Interviewer: How does a nanobody grip a site where tryptophans on loops, which invite nonpolar contact, sit among charged side chains that need water or polar partners? That is the problem posed by this tyrosine specific protein phosphatases domain-containing protein from Pseudomonadota.

The target sequence is: MGGVILPTRLLHKTSMTAERNPRWASVVDRSGNLHRMTDSLYRSEQPLKGHIDLLKSLGVATVISFRAFHSDWRLLEEAAMRRHRIPMHTWRIRDREVEEALRHIRTAETYGAVLIHCQHGADRTGLVSAMYRMVYQGWSKEEALDELLHGGYGFHSIWKNIPHYIERLDLAAFRERLAASPAS

The starting nanobody is: QVQLVETGGGLVQAGGSLRLSCAASGNISNIDVMGWYRQAPGKQRELVAAIARNGRAFYADSVQGRFTISRDNAKNAVYLQMNSLTPEDTAVYFCNAIRFVPRSPDGLEDYWGQGTQVTVSS

The two are predicted to dock like this:
């Protein structure tokens, strides 16, 4: 038996087609732009009523929205999910909004899986996802930017401010601010 | 040295319409986002609508379906068509323009008009 099938599978895995980076958030449901970042963290576009059963089946207990002008209240009230809203304008990202998002994700993960989203799941959600990778998973700026821009989530190139935010970031100072606040 | 000049404000009865216009003066070929904010007495300034260079528009929930933002990139102008006005729309309306600038501390330059009064009588 030994080894005959392994060479064929290895060749297929390594040389057949260019594949998506396996570290990037994996596809769960294309209809909602739903991807899994970690066992406890998902990202998507604006969830709709038809998406709720899938989110519950994945163990999502908390939904965090970055939309400035939309509330998930009615949708999530009926689903008995925790909700949190951190309004962000795509053209004007602020450090305190990103810090709040990262803290809330960590806190919310203690209650079950977390979904983060904005309208399209690509720009504001992409930024917070990239920050999560760098701050909590030790990714480089280049690795996080690559996922943001090329991960297939639909990042809109008009938002040049978003890649520039990551490029300008003093990550060490950001981590220090984030660590200084958890005391209560 | 960008200056924003708003026009089109005034007094209108509830249910009526107004169209706000704002043009940017100066040599400005790179305005990334234009928008309208408003401030009622005793309240914080709030976003009403914004529009990116590619025409993608954003609206506050309170104005969705009643207001339409548009822009003319050749004129560096932004417009707000306000329909079905109510007294709650009474405020000073400010034009805003944003350029994404890598070298600035916030990564952007932010320009504001002087504001134009909109008053909706009942």
């Amino acid at each position: 038996m030994g080894g005959v099938i392994l060479p064929t599978r290895l060749l297929h895995k390594t040389s057949m087609t260019a594949e998506r980076n396996p570290r990037w958030a994996s596809v769960v449901d294309r209809s909602g732009n739903l991807h899994r970042m970690t066992d406890s963290l998902y990202r998507s576009e604006q969830p709709l009523k038809g998406h709720i059963d899938l989110l519950k089946s994945l163990g999502v207990a908390t939904v965090i929205s970055f939309r400035a002008f939309h509330s998930d209240w009615r949708l999530l009230e009926e689903a008995a999910m925790r909700r949190h809203r951190i309004p962000m304008h795509t053209w004007r990202i602020r450090d305190r909004e990103v810090e709040e998002a990262l803290r809330h994700i960590r806190t919310a993960e203690t209650y079950g899986a977390v979904l983060i989203h904005c309208q399209h799941g690509a720009d504001r959600t992409g930024l917070v996802s990239a920050m999560y990778r760098m701050v909590y998973q030790g990714w480089s700026k280049e690795e996080a930017l690559d996922e943001l821009l090329h991960g297939g989530y639909g990042f809109h190139s008009i938002w040049k401010n978003i890649p520039h935010y990551i490029e300008r970031l003093d990550l060490a100072a950001f981590r220090e601010r984030l660590a200084a606040s958890p005391a209560s | 040295q960008v200056q924003l000049v708003e026009t089109g404000g005034g007094l209108v009865q509830a249910g009526g319409s107004l169209r706000l216009s704002c043009a940017a003066s100066g040599n400005i070929s790179n305005i990334d986002v234009m928008g309208w904010y408003r401030q009622a007495p005793g309240k914080q300034r709030e976003l009403v609508a914004a529009i990116a260079r590619n025409g993608r528009a954003f609206y506050a929930d309170s104005v969705q379906g009643r207001f339409t933002i548009s822009r003319d990139n050749a004129k560096n102008a932004v417009y707000l068509q306000m329909n079905s006005l109510t007294p709650e729309d009474t405020a000073v309306y400010f034009c805003n323009a944003i350029r994404f600038v890598p070298r600035s501390p916030d990564g952007l330059e932010d320009y504001w008009g002087q504001g134009t009064q909109v008053t909706v009588s009942s």

Designer: Every structure and outcome here is predicted, and none is measured. Numbering runs sequentially along each chain, without an antibody scheme. Initially, binder Val33, Phe58 and Phe100 lie against target Trp91 and Trp159, while binder Asp110 pairs with target Arg92. Each variant is built on the best design so far, the reference, and compared with it.

Interviewer: Would N54S, in CDR2, be preferred over the reference?

Designer: No, the reference is predicted to bind better. Binder Asn54 only grazes target Ile158, and the shorter serine has no lasting contact. So faint a touch explains little.

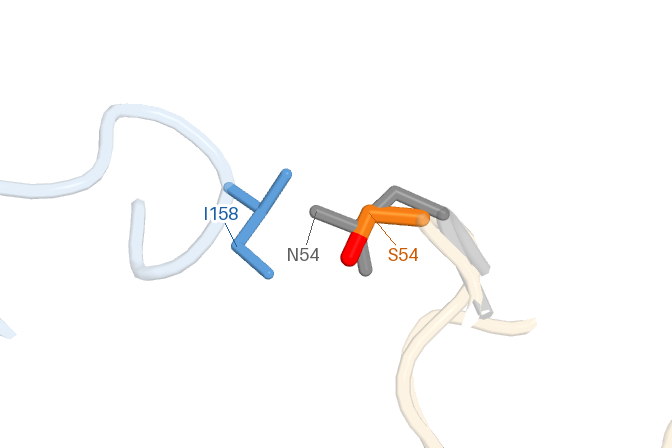
N54S near target Ile158, with the old side chain gray, the new one orange and target residues blue. In every panel, a dashed line is a polar contact in that particular model; the text goes by what most predictions agree on, which may be fewer bonds.

Interviewer: Is P102F with G107P, in CDR3, positive, negative or null for affinity?

Designer: Negative, the prediction says. Binder Pro102 rests on target His164, and phenylalanine reaches target Lys160 too. Binder position 107 skims target Arg168 either way. Moving a proline may strain the loop, but neither change is isolated.

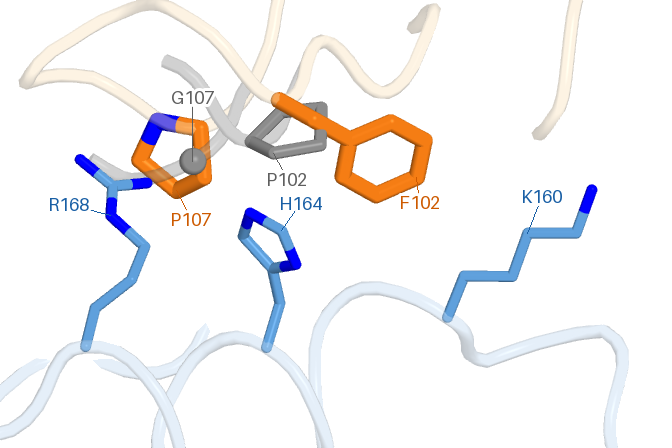
P102F and G107P with target Lys160, His164 and Arg168.

Interviewer: Does the F100I variant, also in CDR3, bind more tightly or more loosely?

Designer: More loosely, as modelled. Isoleucine keeps the phenylalanine's contacts with target Trp159 and Asn161 but loses Trp91, suggesting that it is too short to span both tryptophans.

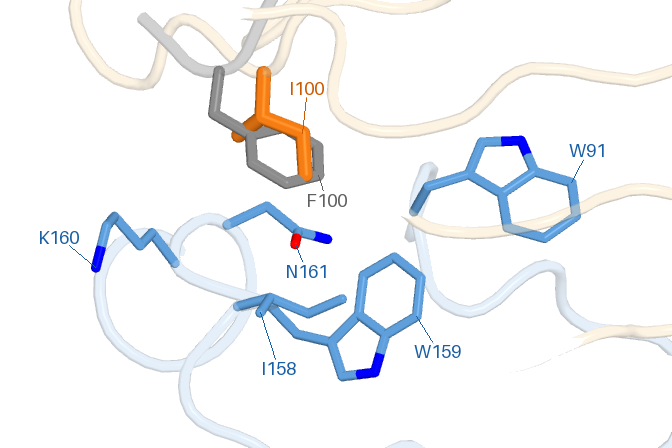
F100I with target Trp91, Trp159 and Asn161.

Interviewer: Does F100Q with D110Y make a weaker or stronger partner?

Designer: Far weaker, by prediction. No reliable binding arrangement emerges, so the new contacts are unknown. The binder gives up both its ring against the target tryptophans and its charge opposite target Arg92.

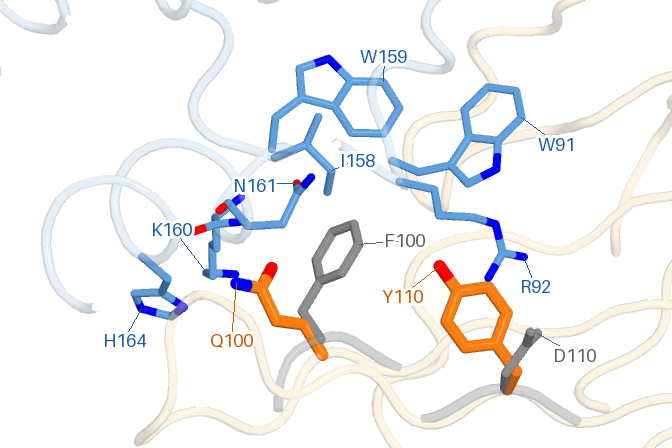
F100Q and D110Y overlaid on the reference pose, with target Trp91, Arg92 and Trp159.

Interviewer: Do V33I, in CDR1, and D110E make a better binder?

Designer: No, a much worse one is predicted. Binder Ile33 still meets both target tryptophans, and binder Glu110 keeps the salt bridge to target Arg92. The contacts don't explain the loss, though the extra carbon in either side chain might crowd a close fit.

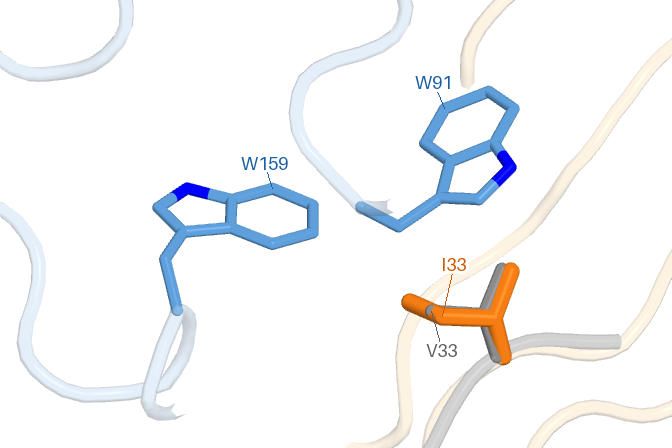
V33I with target Trp91 and Trp159.

Interviewer: Does F100T impair binding?

Designer: Yes, predicted binding is badly impaired, and the binder cannot be placed with confidence. This change stands alone, so small, polar threonine apparently cannot replace the ring's broad contact with the target tryptophans.

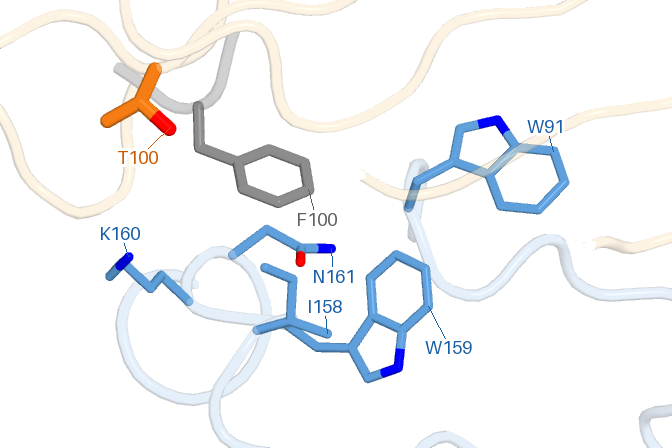
F100T overlaid on the reference pose, with target Trp91 and Trp159.

Interviewer: Would F100Y with G107P be preferred?

Designer: No, the reference is expected to bind far better, and the variant's placement is uncertain. Tyrosine's hydroxyl may be costly to bury by the target tryptophans, or proline may distort the loop near target Arg168.

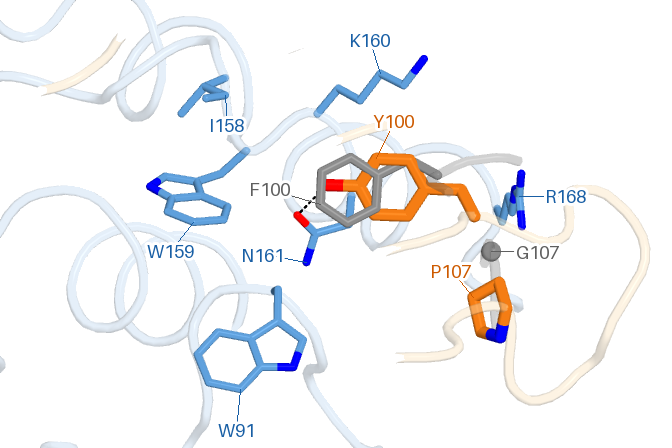
F100Y and G107P with target Trp91, Trp159 and Arg168.

Interviewer: How do you rate F58E with P102E for affinity?

Designer: Null, as computed. In CDR2, binder position 58 trades tryptophan packing for a salt bridge to target Arg124. Binder Glu102 stays against target His164 and adds a hydrogen bond to it, but approaches the like charge of target Glu167. Gains and losses may cancel.

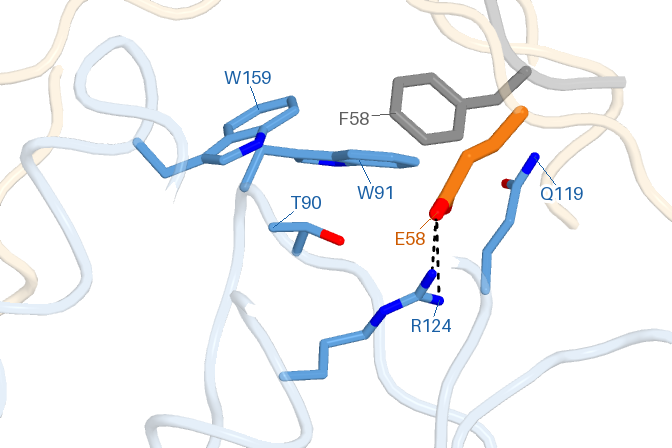
F58E with target Trp91, Arg124 and Trp159.

Interviewer: Does R56K, in CDR2, tighten or loosen binding?

Designer: Neither; it is predicted to bind about as well. Binder Arg56 hydrogen-bonds to target His120 and pairs with target Asp123, whereas lysine merely brushes His120. Escaping the positive charge of target Arg124 may compensate, as may a new hydrogen bond from binder Asn96 to target Arg92.

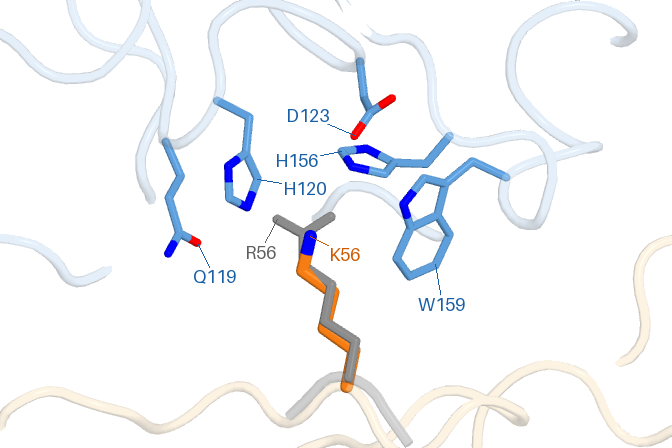
R56K with target His120 and Asp123.

Interviewer: Is the variant with P102L and L108S a weaker or stronger partner?

Designer: Apparently neither, in the prediction. Leucine takes over proline's contact with target His164, while binder position 108 loses its packing against target Arg92. That arginine gains hydrogen bonds from binder Tyr37 and Asn96, perhaps offsetting the loss.

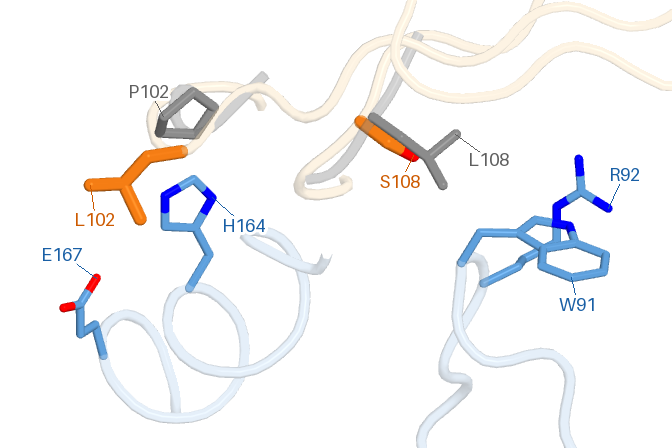
P102L and L108S with target Arg92 and His164.

Interviewer: Do A52V and F100D improve the binder?

Designer: No, it is modelled as far worse, with no dependable pose. Binder Ala52, in CDR2, lies against target Trp159, where valine may crowd it. Aspartate puts a charge in place of the ring, probably a poor match for the target tryptophans.

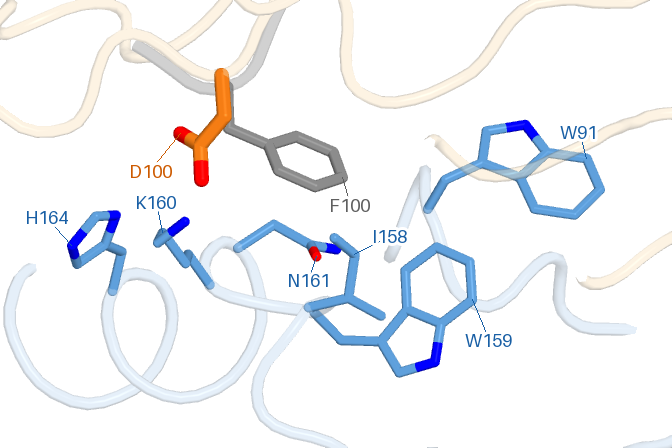
F100D overlaid on the reference pose, with target Trp91 and Trp159.

Interviewer: Do R53I, in CDR2, and S104A, in CDR3, impair binding?

Designer: No, they improve predicted binding, and both enter the reference. Neither position holds a contact with the target before or after, so the contacts leave this gain unexplained.

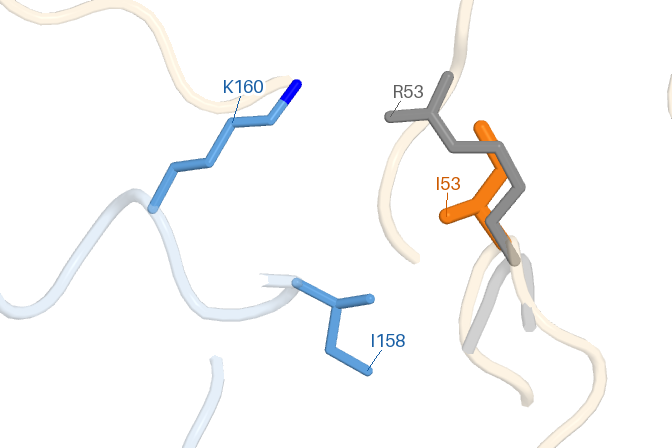
R53I with target Ile158 and Lys160.

Interviewer: Would P102R with D106Y be preferred over that new reference?

Designer: Yes, it is predicted to bind better, and both changes are kept. Yet arginine touches target His164 more lightly than proline does, and binder position 106 loses a backbone hydrogen bond to target Arg168. A more positive loop might suit target Glu167, but these contacts don't establish that.

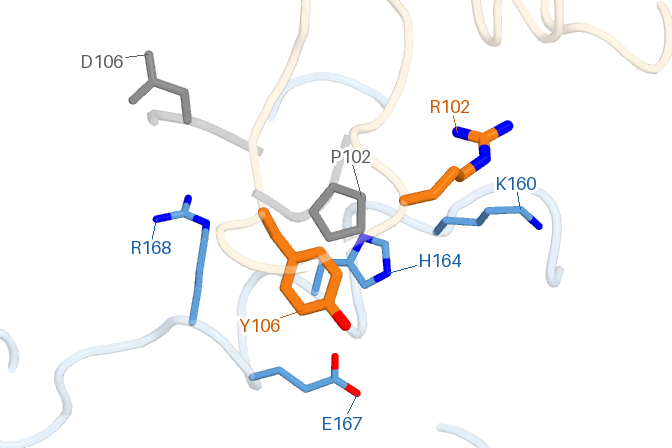
P102R and D106Y, with the old binder overlaid on the new pose, near target His164, Glu167 and Arg168.

Interviewer: Is R102L positive, negative or null for affinity?

Designer: Strongly negative, as computed. Where arginine only skims target His164, leucine settles against it and target Lys160, and binder Tyr106 meets target Arg168. Since added packing doesn't rescue it, arginine's charge probably matters in this version of the loop.

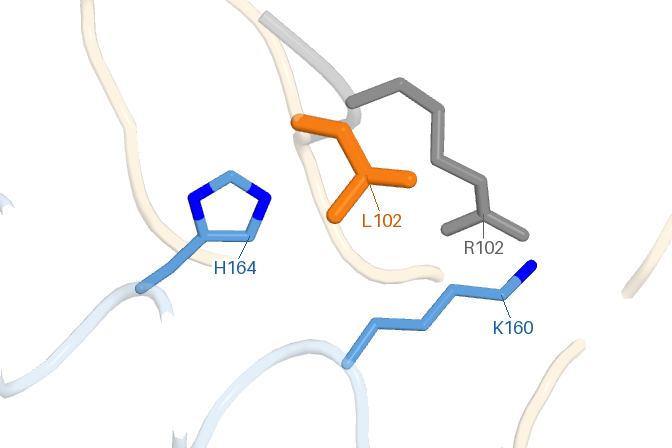
R102L with target Lys160 and His164.

Interviewer: Does the variant with F100Y and D110W bind more tightly or more loosely?

Designer: Much more loosely, the prediction suggests, and no trustworthy pose emerges. A hydroxyl joins the ring that meets the target tryptophans, and a bulky neutral side chain replaces the partner of target Arg92. Either could be responsible.

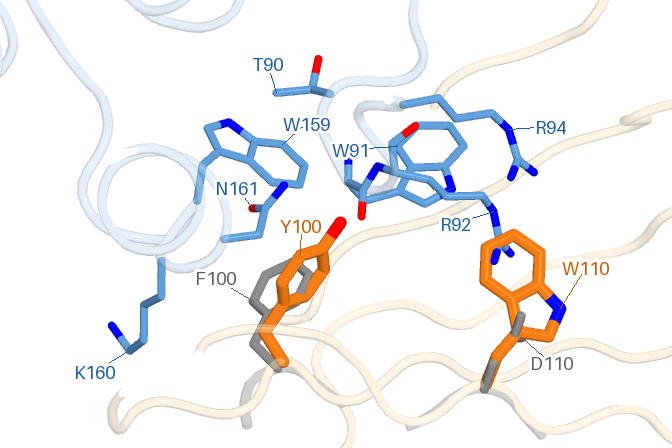
F100Y and D110W overlaid on the reference pose, with target Trp91, Arg92 and Trp159.

Interviewer: Do F100M and Y106F make a weaker or stronger partner?

Designer: Far weaker, as modelled. Methionine still reaches both target tryptophans but loses target Lys160, and binder Asn96 loses its hydrogen bond to target Arg92. Binder Phe106 meets target Lys160, Asn161 and His164, where tyrosine has no stable contact. A flexible chain may be a poor substitute for a flat ring, though the two changes can't be separated.

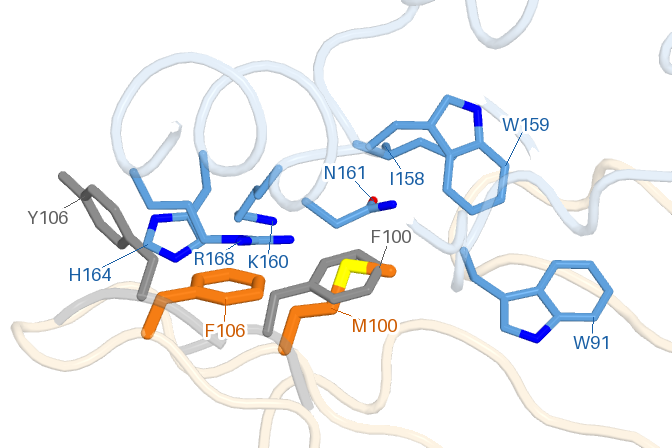
F100M and Y106F with target Trp91, Trp159, Lys160 and His164.

Interviewer: Does R103G, in CDR3, make a better binder?

Designer: Yes, by prediction it does, and it joins the reference. Binder Arg103 has no steady partner on the target, whereas glycine forms a backbone hydrogen bond to target Arg168. Its flexibility, or the removal of a positive charge, may let the loop approach.

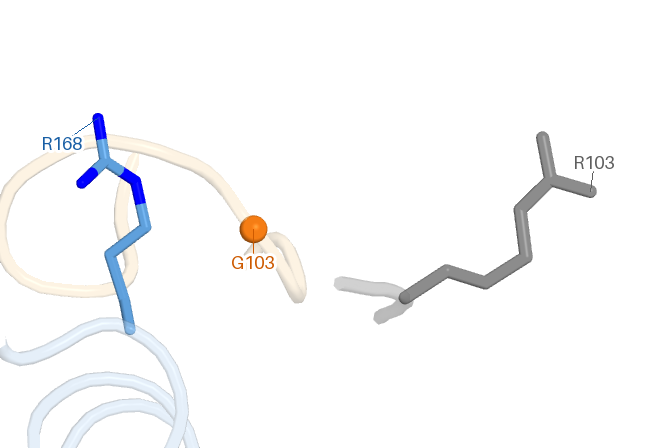
R103G, with the old binder overlaid on the new pose, near target Arg168.

Interviewer: Do R102P and G107L impair binding?

Designer: Yes, predicted binding suffers greatly. In this reference, binder Arg102 lies against target His164 and forms a salt bridge with target Glu167, while binder Gly107 brushes the same helix. Neither replacement keeps contact, and the hydrogen bonds from binder Tyr37, Asn96 and Gly103 vanish too, suggesting that the loop shifts.

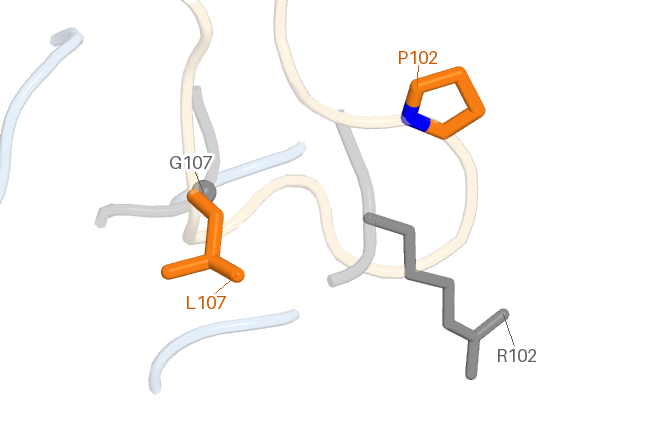
R102P and G107L, with the old binder overlaid on the new pose and no target residue close enough to draw.

Interviewer: Which design is best overall?

Designer: The one carrying R53I, P102R, R103G, S104A and D106Y. It is predicted to bind far better than the start, with a confidently modelled interface.

Its sequence is: QVQLVETGGGLVQAGGSLRLSCAASGNISNIDVMGWYRQAPGKQRELVAAIAINGRAFYADSVQGRFTISRDNAKNAVYLQMNSLTPEDTAVYFCNAIRFVRGAPYGLEDYWGQGTQVTVSS

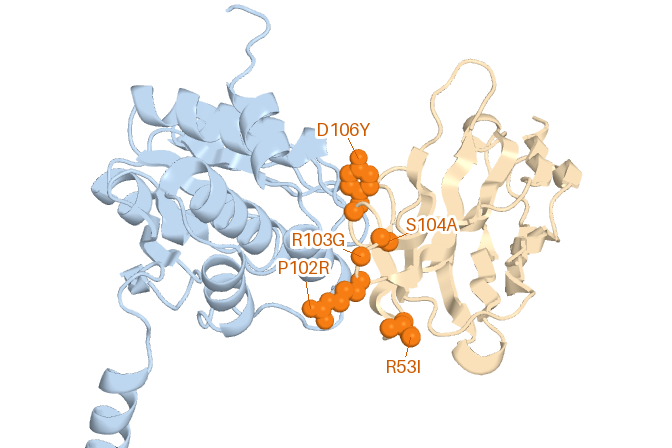
The final complex, with the target pale blue, the binder pale orange and side chains that differ from the start as orange spheres.

Interviewer: What does this target want from a binder?

Designer: The predictions favor phenylalanine at binder position 100, spanning target Trp91 and Trp159, with nonpolar support from binder Val33, Leu47, Ala50 and Ile98. For target Arg92, they favor binder Asp110, backed by hydrogen bonds from binder Tyr37 and Asn96. Along the target helix, they favor binder Arg102 opposite target Glu167 and binder Gly103 beside target Arg168. Binder Tyr106 ends up against target Arg94, Asp95 and Tyr165, while binder positions 56, 58 and 108 appear more tolerant.

They disfavor every tried replacement of binder Phe100 or Asp110, removing Arg102, and proline or leucine in place of Gly107, although the evidence at 107 and 110 comes only from paired changes. Extra packing alone does not reliably improve predicted binding.